Changes to a nanobody against phospholipase A2

The target is phospholipase A2 from Testudines.

Target sequence: MKSLFAVTLLIACTLSEAQGSLLEFRKMINQATSKSALLSYYGYGCYCASDGRGEPKDATDWCCHAHHCCYKRLKSSGCSGSRQRYSYTYKDGNILCALGGWCEEQVCDCDKNTALCLERNLKTFNNRYVRYRDRKCTGFTPRC

Starting nanobody, numbered sequentially along the chain: EVQLVESGGGLVQAGGSLRLSCVASGITLGNGFTAWYRQPPGNERDWVATIQDGVGAYADSVKGRFTVSRDNAKNTLYLQMNSLEPEDTATYYCWDFNNNIWGQGTLVTVSS

Predicted starting complex, target first:
């Protein structure tokens, strides 16, 4: 993956259209936790990157599993979580989703509830689970 | 009105047991993500246990002693606490992810 400049130019065009809420969610996590979403949470445990399997590793990983379930529920209601853009404000530890269309508000709520869940569990954040290998994700996979 | 109400706290001797309840109204807990937290006197709120789809997970400090469960017919989350230690003294809260709501808490005091 690796001519970063050429890939970055093409990805910036497509990422802006395809990512939807990922830009807002990443910022929201950074604001709520004071940790970099990309460096600390992407790939954390079994559920903080994408679809996962196995038993979530800890409270932080459970937040990510719940986020996946939230997007899945919204998809069944016609909302594409990862593609939906929204607006919000962050102040004094509070996240306020802007009024908008139903999907905008619902996706913002999924992301808000997850960012706050991650913040609540900072005391048990474990560096051993950062960039955790999929192969180590075993055990019972909780459904939504 | 949507609310969670905890009950079952009280004073207990070390080594004893308590069962906490969290009754939800205005929402259905179902198989959703719900959790128990506790706040020791003068400290921050700490995670204790989580349940989703019948699968429970526990903080290291309570593994083997505490069991989380849910009765969907009663729309109630439970926390069975056995072999209680003075360090378990805290106000215990239930929390629901989808609605981001907390109960008012129930105080557990474990005396040595």
């Amino acid at each position: 993956m690796k001519s970063l400049f050429a890939v970055t130019l093409l990805i910036a065009c497509t990422l802006s259209e395809a990512q939807g809420s990922l830009l807002e969610f990443r910022k929201m996590i950074n604001q709520a936790t004071s940790k970099s979403a990309l460096l600390s949470y992407y790939g954390y445990g079994c559920y903080c990157a994408s679809d996962g399997r196995g038993e979530p590793k800890d409270a932080t990983d459970w937040c990510c599993h719940a986020h996946h379930c939230c997007y899945k529920r919204l998809k069944s209601s016609g909302c594409s979580g990862s593609r939906q853009r929204y607006s919000y404000t962050y102040k004094d530890g509070n996240i306020l989703c802007a009024l908008g269309g139903w999907c905008e508000e619902q996706v913002c709520d999924c992301d808000k509830n997850t960012a706050l869940c991650l913040e609540r569990n900072l005391k048990t954040f474990n560096n051993r689970y950062v960039r955790y290998r999929d192969r180590k994700c075993t055990g019972f996979t909780p459904r939504c | 009105e949507v609310q969670l109400v905890e009950s079952g706290g009280g004073l207990v001797q070390a080594g004893g047991s308590l069962r906490l309840s969290c009754v939800a109204s205005g929402i259905t807990l179902g198989n959703g993500f719900t959790a128990w937290y506790r706040q020791p006197p003068g400290n921050e709120r700490d995670w204790v246990a989580t349940i989703q789809d019948g699968v429970g997970a526990y903080a290291d400090s309570v593994k083997g002693r505490f069991t989380v469960s849910r009765d969907n017919a009663k729309n109630t989350l439970y926390l069975q606490m056995n072999s209680l230690e003075p360090e378990d003294t805290a106000t215990y809260y239930c929390w629901d992810f989808n609605n981001n709501i907390w109960g008012q808490g129930t105080l557990v005091t474990v005396s040595s």

All structures and binding effects here are computed, not measured.

The first mutant combines Thr50Met in the binder's CDR2 with Asn100His in CDR3. The starting design, our current lead, has no reliable placement on the target, so the old contacts are unknown. Predicted binding strength seems lower than for the current lead. The mutant's placement is also uncertain, leaving the drop unexplained.

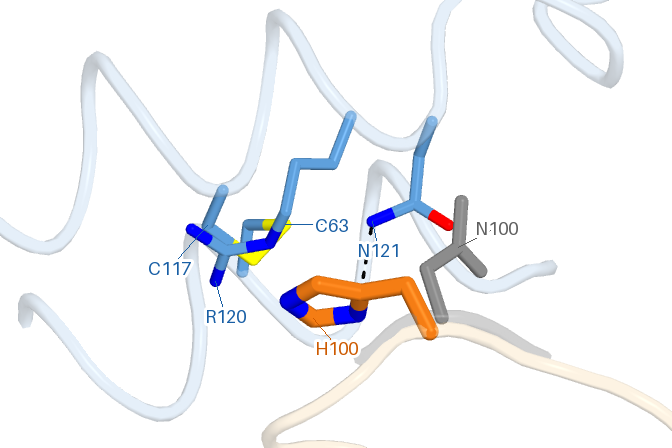
Asn100His near target Cys117, Arg120 and Asn121, with the old binder overlaid on the new pose (old side chain gray, new orange, target residues blue). Here and below, any dashes link polar atoms that lie close in one sampled model; the text goes by what most predictions agree on, which may be fewer bonds.

Asp53Glu lengthens an acid in CDR2, while Phe97Trp enlarges a ring in CDR3. Neither old residue has known partners. The pair makes predicted binding weaker. No trustworthy complex emerges, and the two effects cannot be separated.

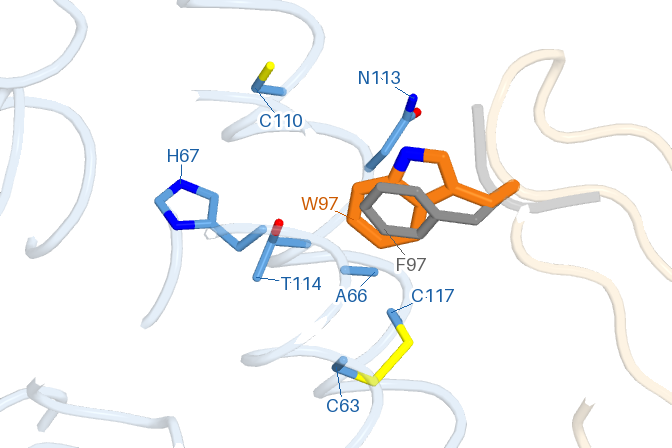
Phe97Trp with target Ala66, His67, Asn113 and Thr114.

Phe97Arg replaces the same CDR3 ring with a flexible, positively charged side chain. It would seem that this leaves modelled affinity lower. Losing a hydrophobic surface may matter, but there are no dependable contacts to check.

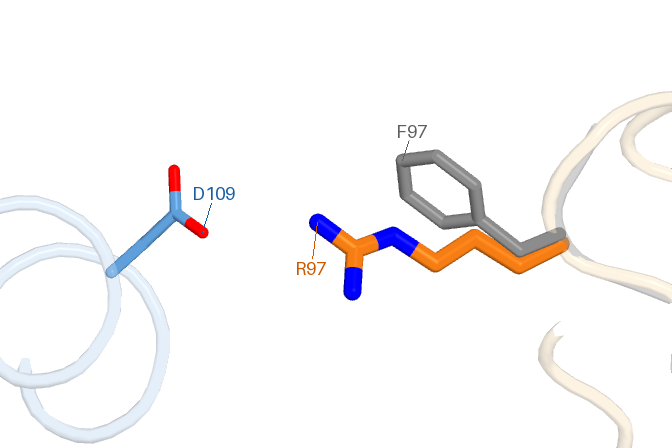
Phe97Arg near target Asp109, with the old binder overlaid on the new pose.

Asp53Trp and Asn100Tyr put aromatic rings in place of small polar residues in CDR2 and CDR3, whose contacts are unresolved. Taken together, they appear to disfavor binding in the prediction. The binder's position remains too uncertain to suggest why.

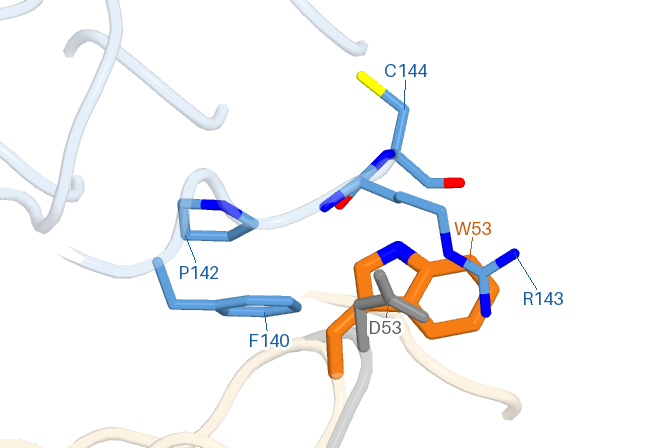
Asp53Trp with target Phe140, Pro142, Arg143 and Cys144.

Phe97Tyr adds just a hydroxyl to the CDR3 ring, whose surroundings are still unknown. Computed binding strength seems lower than for the current lead. A polar tip may be unwelcome here, though no reliable structure supports that inference.

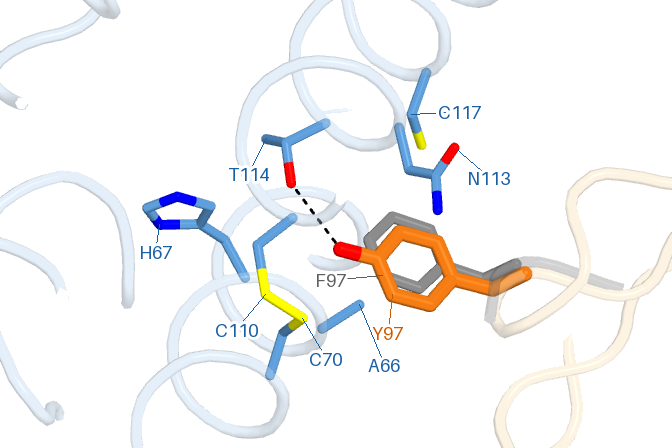
Phe97Tyr among target Ala66, Cys70, Asn113 and Thr114.

Gln52Asp introduces an acid into CDR2, and Phe97Gly removes the CDR3 ring. Neither old side chain can be assigned a partner. These changes make expected binding weaker. The geometry stays unsettled, and either could be responsible.

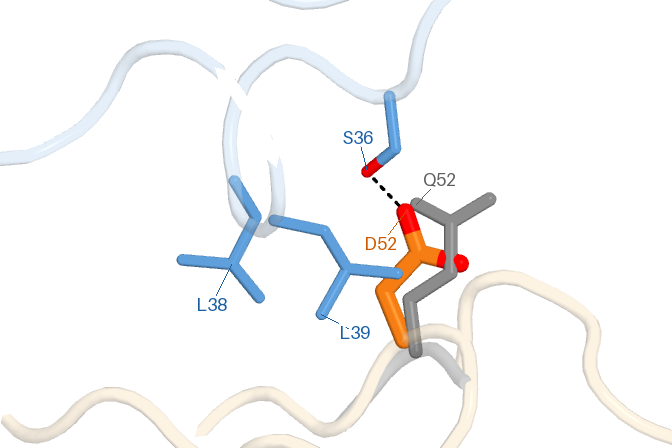
Gln52Asp near target Ser36, Leu38 and Leu39, with the old binder overlaid on the new pose.

Gly56Glu puts a charged side chain at a flexible CDR2 position with no established contacts. It would seem that this leaves predicted affinity lower. Without a credible placement, contacts cannot explain it.

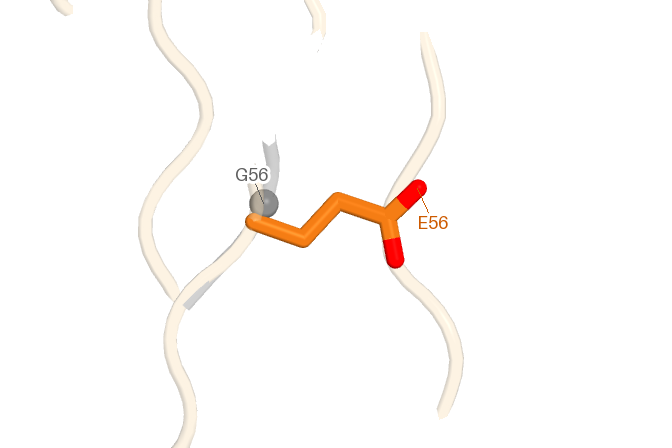
Gly56Glu, with no target residue close enough to draw.

Val55Thr swaps a methyl for a hydroxyl in CDR2, and Asn98Gly removes an amide side chain from CDR3. The old contacts are unknown. Taken as a pair, the changes appear to favor binding in the model, and this mutant becomes the current lead. The binder now has a well-defined position: Thr55 rests against target Pro142, and the Gly98 backbone hydrogen bonds to target Asn113. Glycine may let the loop bend toward that partner, but neither change can be credited separately.

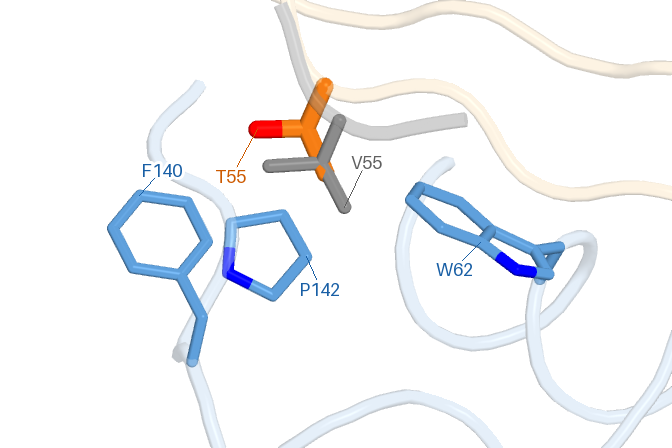
Val55Thr with target Trp62, Phe140 and Pro142.

Gly98Glu alters the CDR3 residue whose backbone bonds to target Asn113. Predicted binding strength seems lower than for the current lead. The placement becomes uncertain again, perhaps because the loop needs glycine's small size or backbone freedom.

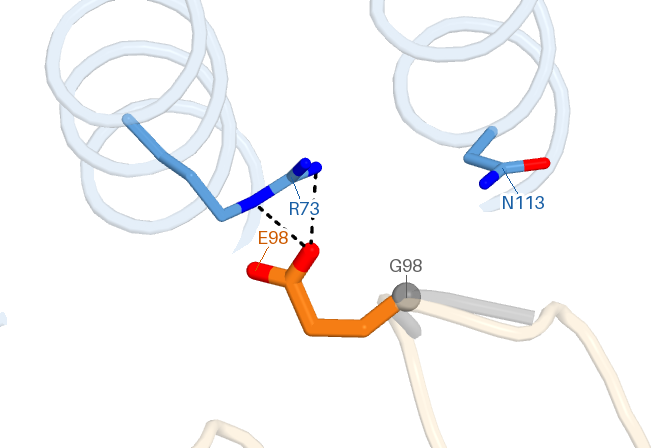
Gly98Glu with target Arg73 and Asn113.

Asp53Gly removes a CDR2 side chain that lies against target Arg143 and forms a salt bridge with it. The change makes predicted binding much stronger and joins the current lead. Gly53 only grazes target Arg143 and Cys144, while binder Gln52 gains contact with target Cys69. An exposed salt bridge often yields little once the cost of shedding water is paid, and a more pliable loop may seat its neighbors better.

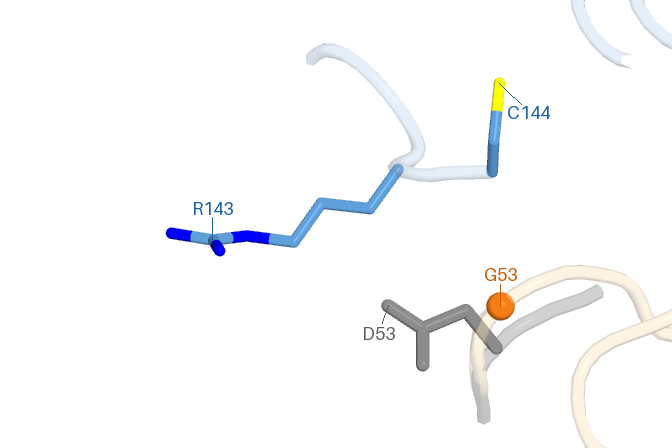
Asp53Gly with target Arg143 and Cys144.

Phe33Asp in CDR1 comes with Thr50Val in CDR2. Both old residues touch target Trp62, and Phe33 also meets target Ala66. It would seem that the pair leaves computed affinity far lower. The binder no longer docks reliably. A charge against this nonpolar patch is a plausible cause, although losing the threonine hydroxyl could contribute.

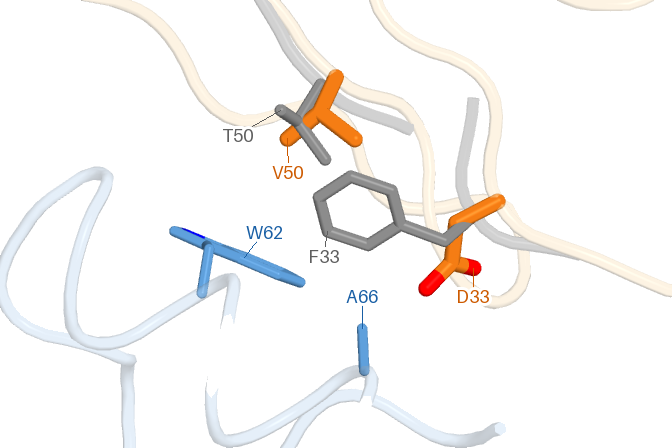
Phe33Asp and Thr50Val near target Trp62 and Ala66, with the mutant overlaid on the earlier pose.

Phe33Ile replaces the CDR1 ring on target Trp62 and Ala66, while Gly53His adds a CDR2 side chain beside target Arg143 and Cys144. Together, they appear to strongly disfavor binding in the model. No dependable contacts remain to inspect. Lost aromatic packing, a crowded CDR2 or both could account for it.

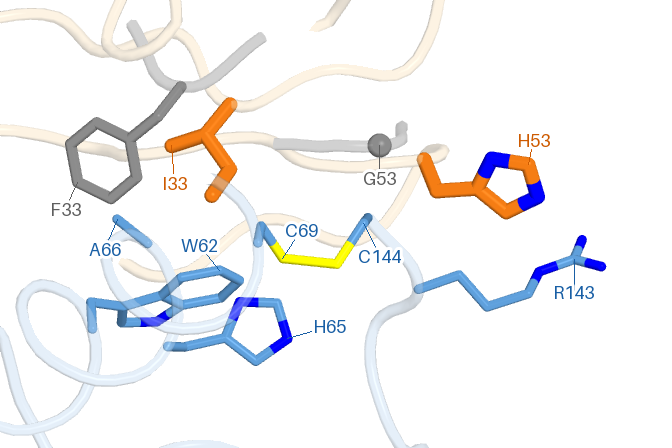
Phe33Ile and Gly53His with target Trp62, Ala66, Arg143 and Cys144.

Phe97Asn changes a CDR3 residue that nestles among target Ala66, Cys70, Asn113 and Thr114, with a backbone hydrogen bond to that asparagine. Expected binding strength seems far lower than for the current lead. The complex becomes poorly defined. A small amide probably cannot fill the space the ring occupies against these helices, which fits the earlier losses whenever Phe97 is replaced.

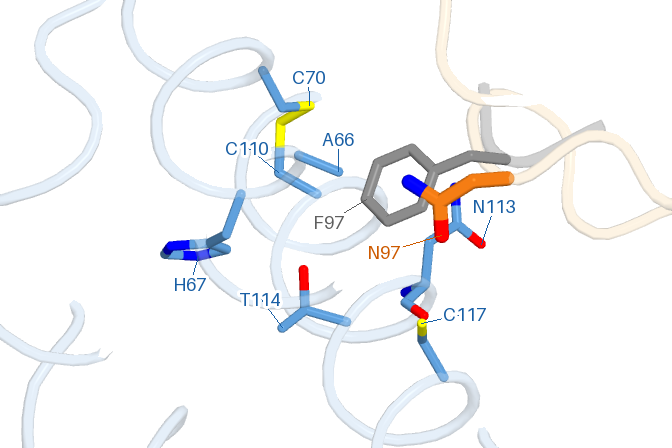
Phe97Asn among target Ala66, Cys70, Asn113 and Thr114.

Ala57Gly removes a CDR2 methyl group that sits against target Trp62. This makes modelled binding stronger, and the change is carried into the current lead. Gly57 hardly reaches that ring, but binder framework residue Trp47 now packs against it. Binder Tyr37 gains contact with target Arg120, and binder Thr55 with target Phe140, while binder Asn100 loses its hydrogen bond to target Arg120. Removing the methyl may let the larger surrounding side chains settle closer.

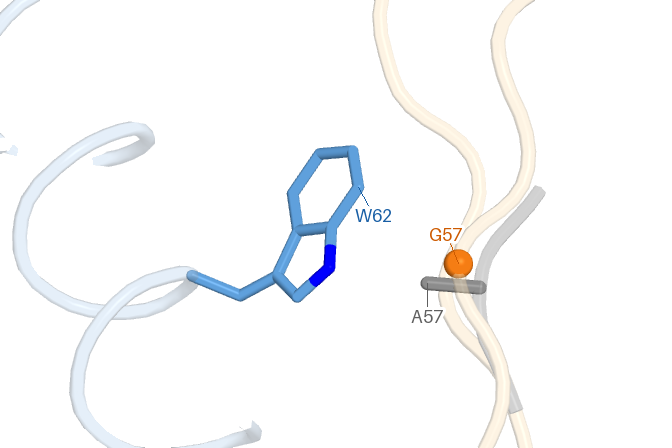
Ala57Gly beside target Trp62.

Phe33Val puts a small branched side chain where the CDR1 ring meets target Trp62 and Ala66. It would seem that this leaves predicted affinity much lower. Val33 keeps the contact with Ala66 but loses Trp62. Elsewhere, binder Trp47 picks up target Asp58, and binder Asn100 loses its packing with target Asn113. This single change suggests that position 33 needs the ring's reach as well as its hydrophobicity.

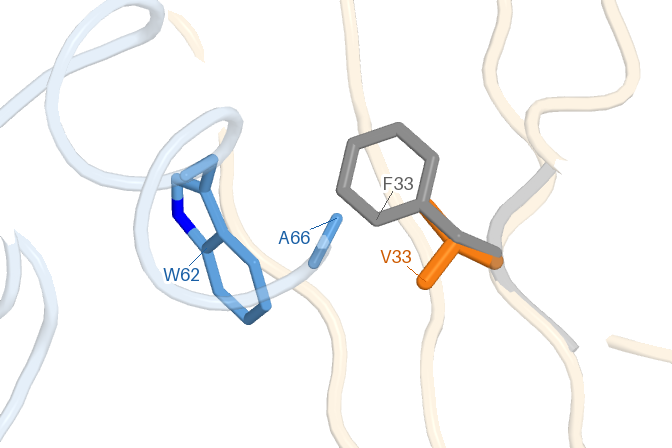
Phe33Val with target Trp62 and Ala66.

Gly57Phe adds a ring where CDR2 only brushes target Trp62. Taken on its own, it appears to disfavor predicted binding by a wide margin. The mutant cannot be placed with confidence. Since glycine also outperforms alanine here, lack of room is the likely reason.

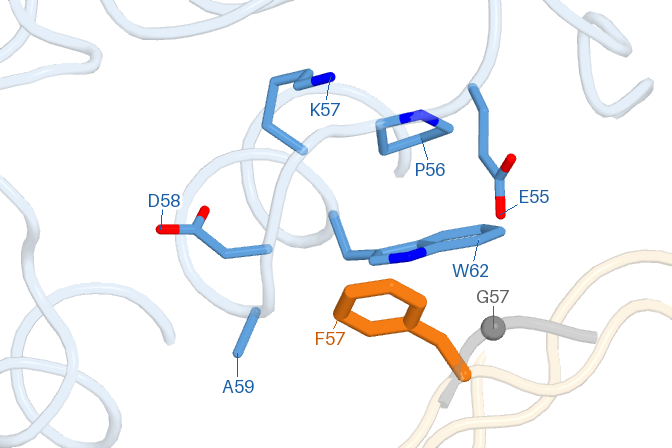
Gly57Phe with target Glu55, Asp58, Ala59 and Trp62.

Gln52Asn and Thr55Val both lie in CDR2. Gln52 hydrogen bonds to target His65 and lies against it and Cys69, while Thr55 touches target Phe140 and Pro142. Computed binding strength seems far lower than for the current lead. Asn52 makes only glancing contacts and lacks the hydrogen bond, whereas Val55 keeps both partners and adds target Trp62. The shorter amide may fall out of reach, but its effect is not isolated from the loss of the threonine hydroxyl.

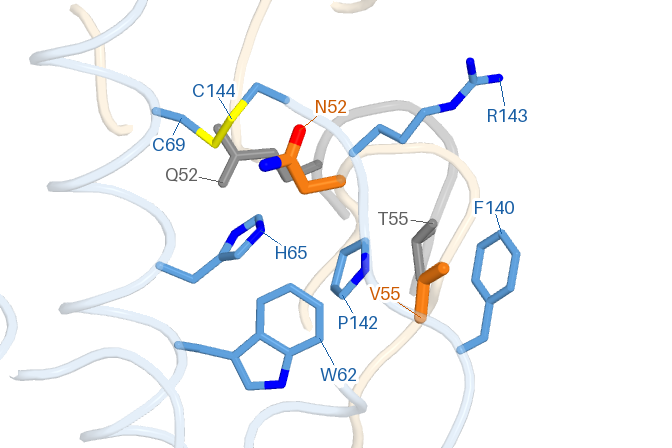
Gln52Asn and Thr55Val with target Trp62, His65, Cys69, Phe140 and Pro142.

Gln52Phe exchanges the CDR2 amide at target His65 and Cys69 for an aromatic ring. It makes predicted binding much weaker. Phe52 touches target Trp62, His65, Ala66, Cys69 and Cys144, but the hydrogen bond is gone. Binder Phe33 and Phe97 gain contact with target Cys117, and binder Asp46 with target Lys123. Meanwhile, binder Phe97 loses target Cys70, and binder Asn100 loses target Asn113. Wider packing apparently fails to repay the lost polar bond and the disturbance to CDR3.

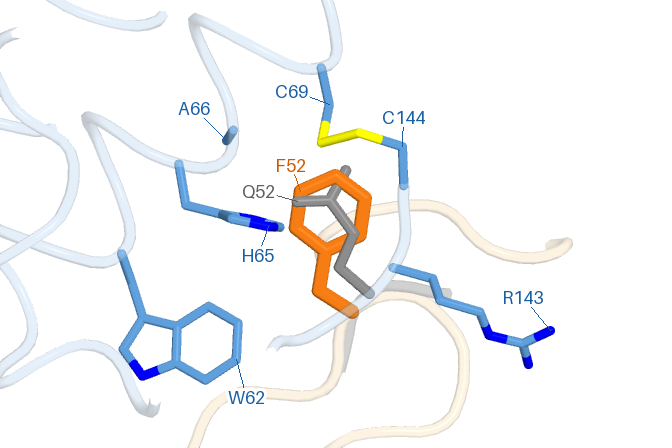
Gln52Phe with target Trp62, His65, Ala66, Cys69 and Cys144.

The best design overall carries Asp53Gly, Val55Thr, Ala57Gly and Asn98Gly. It is predicted to bind far better than the start, with a confidently modelled interface.

Final sequence: EVQLVESGGGLVQAGGSLRLSCVASGITLGNGFTAWYRQPPGNERDWVATIQGGTGGYADSVKGRFTVSRDNAKNTLYLQMNSLEPEDTATYYCWDFGNNIWGQGTLVTVSS

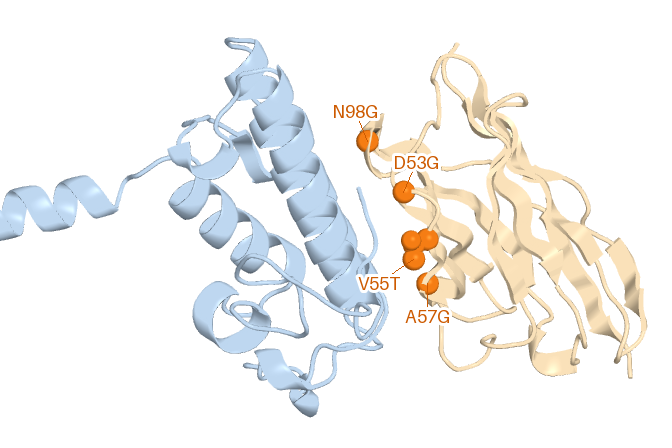
The whole final complex, with the target pale blue, the binder pale orange and side chains that differ from the start as orange spheres.

The predictions favor a binder that covers the target's helices with aromatic side chains. Phenylalanine is preferred at binder position 33, against target Trp62 and Ala66, and at 97, against target Ala66, Cys70, Asn113 and Thr114. Binder Trp47 and Thr50 also flank target Trp62. Glutamine at 52 appears to have the length and polarity to bond with target His65, and threonine at 55 lies against the target loop at Phe140 and Pro142.

Binder Tyr37, Trp95 and Trp102 gather around target Arg120, with Tyr37 also hydrogen bonding to target Asn121, and binder Asp46 forms a salt bridge with target Lys123. These positions are never varied, so their importance is inferred from the model alone.

Around these contacts, the predictions favor glycine at binder positions 53, 57 and 98, probably for clearance and flexibility, even at the price of a salt bridge. They disfavor adding bulk there, replacing either phenylalanine, or trading the Gln52 hydrogen bond for more hydrophobic contact.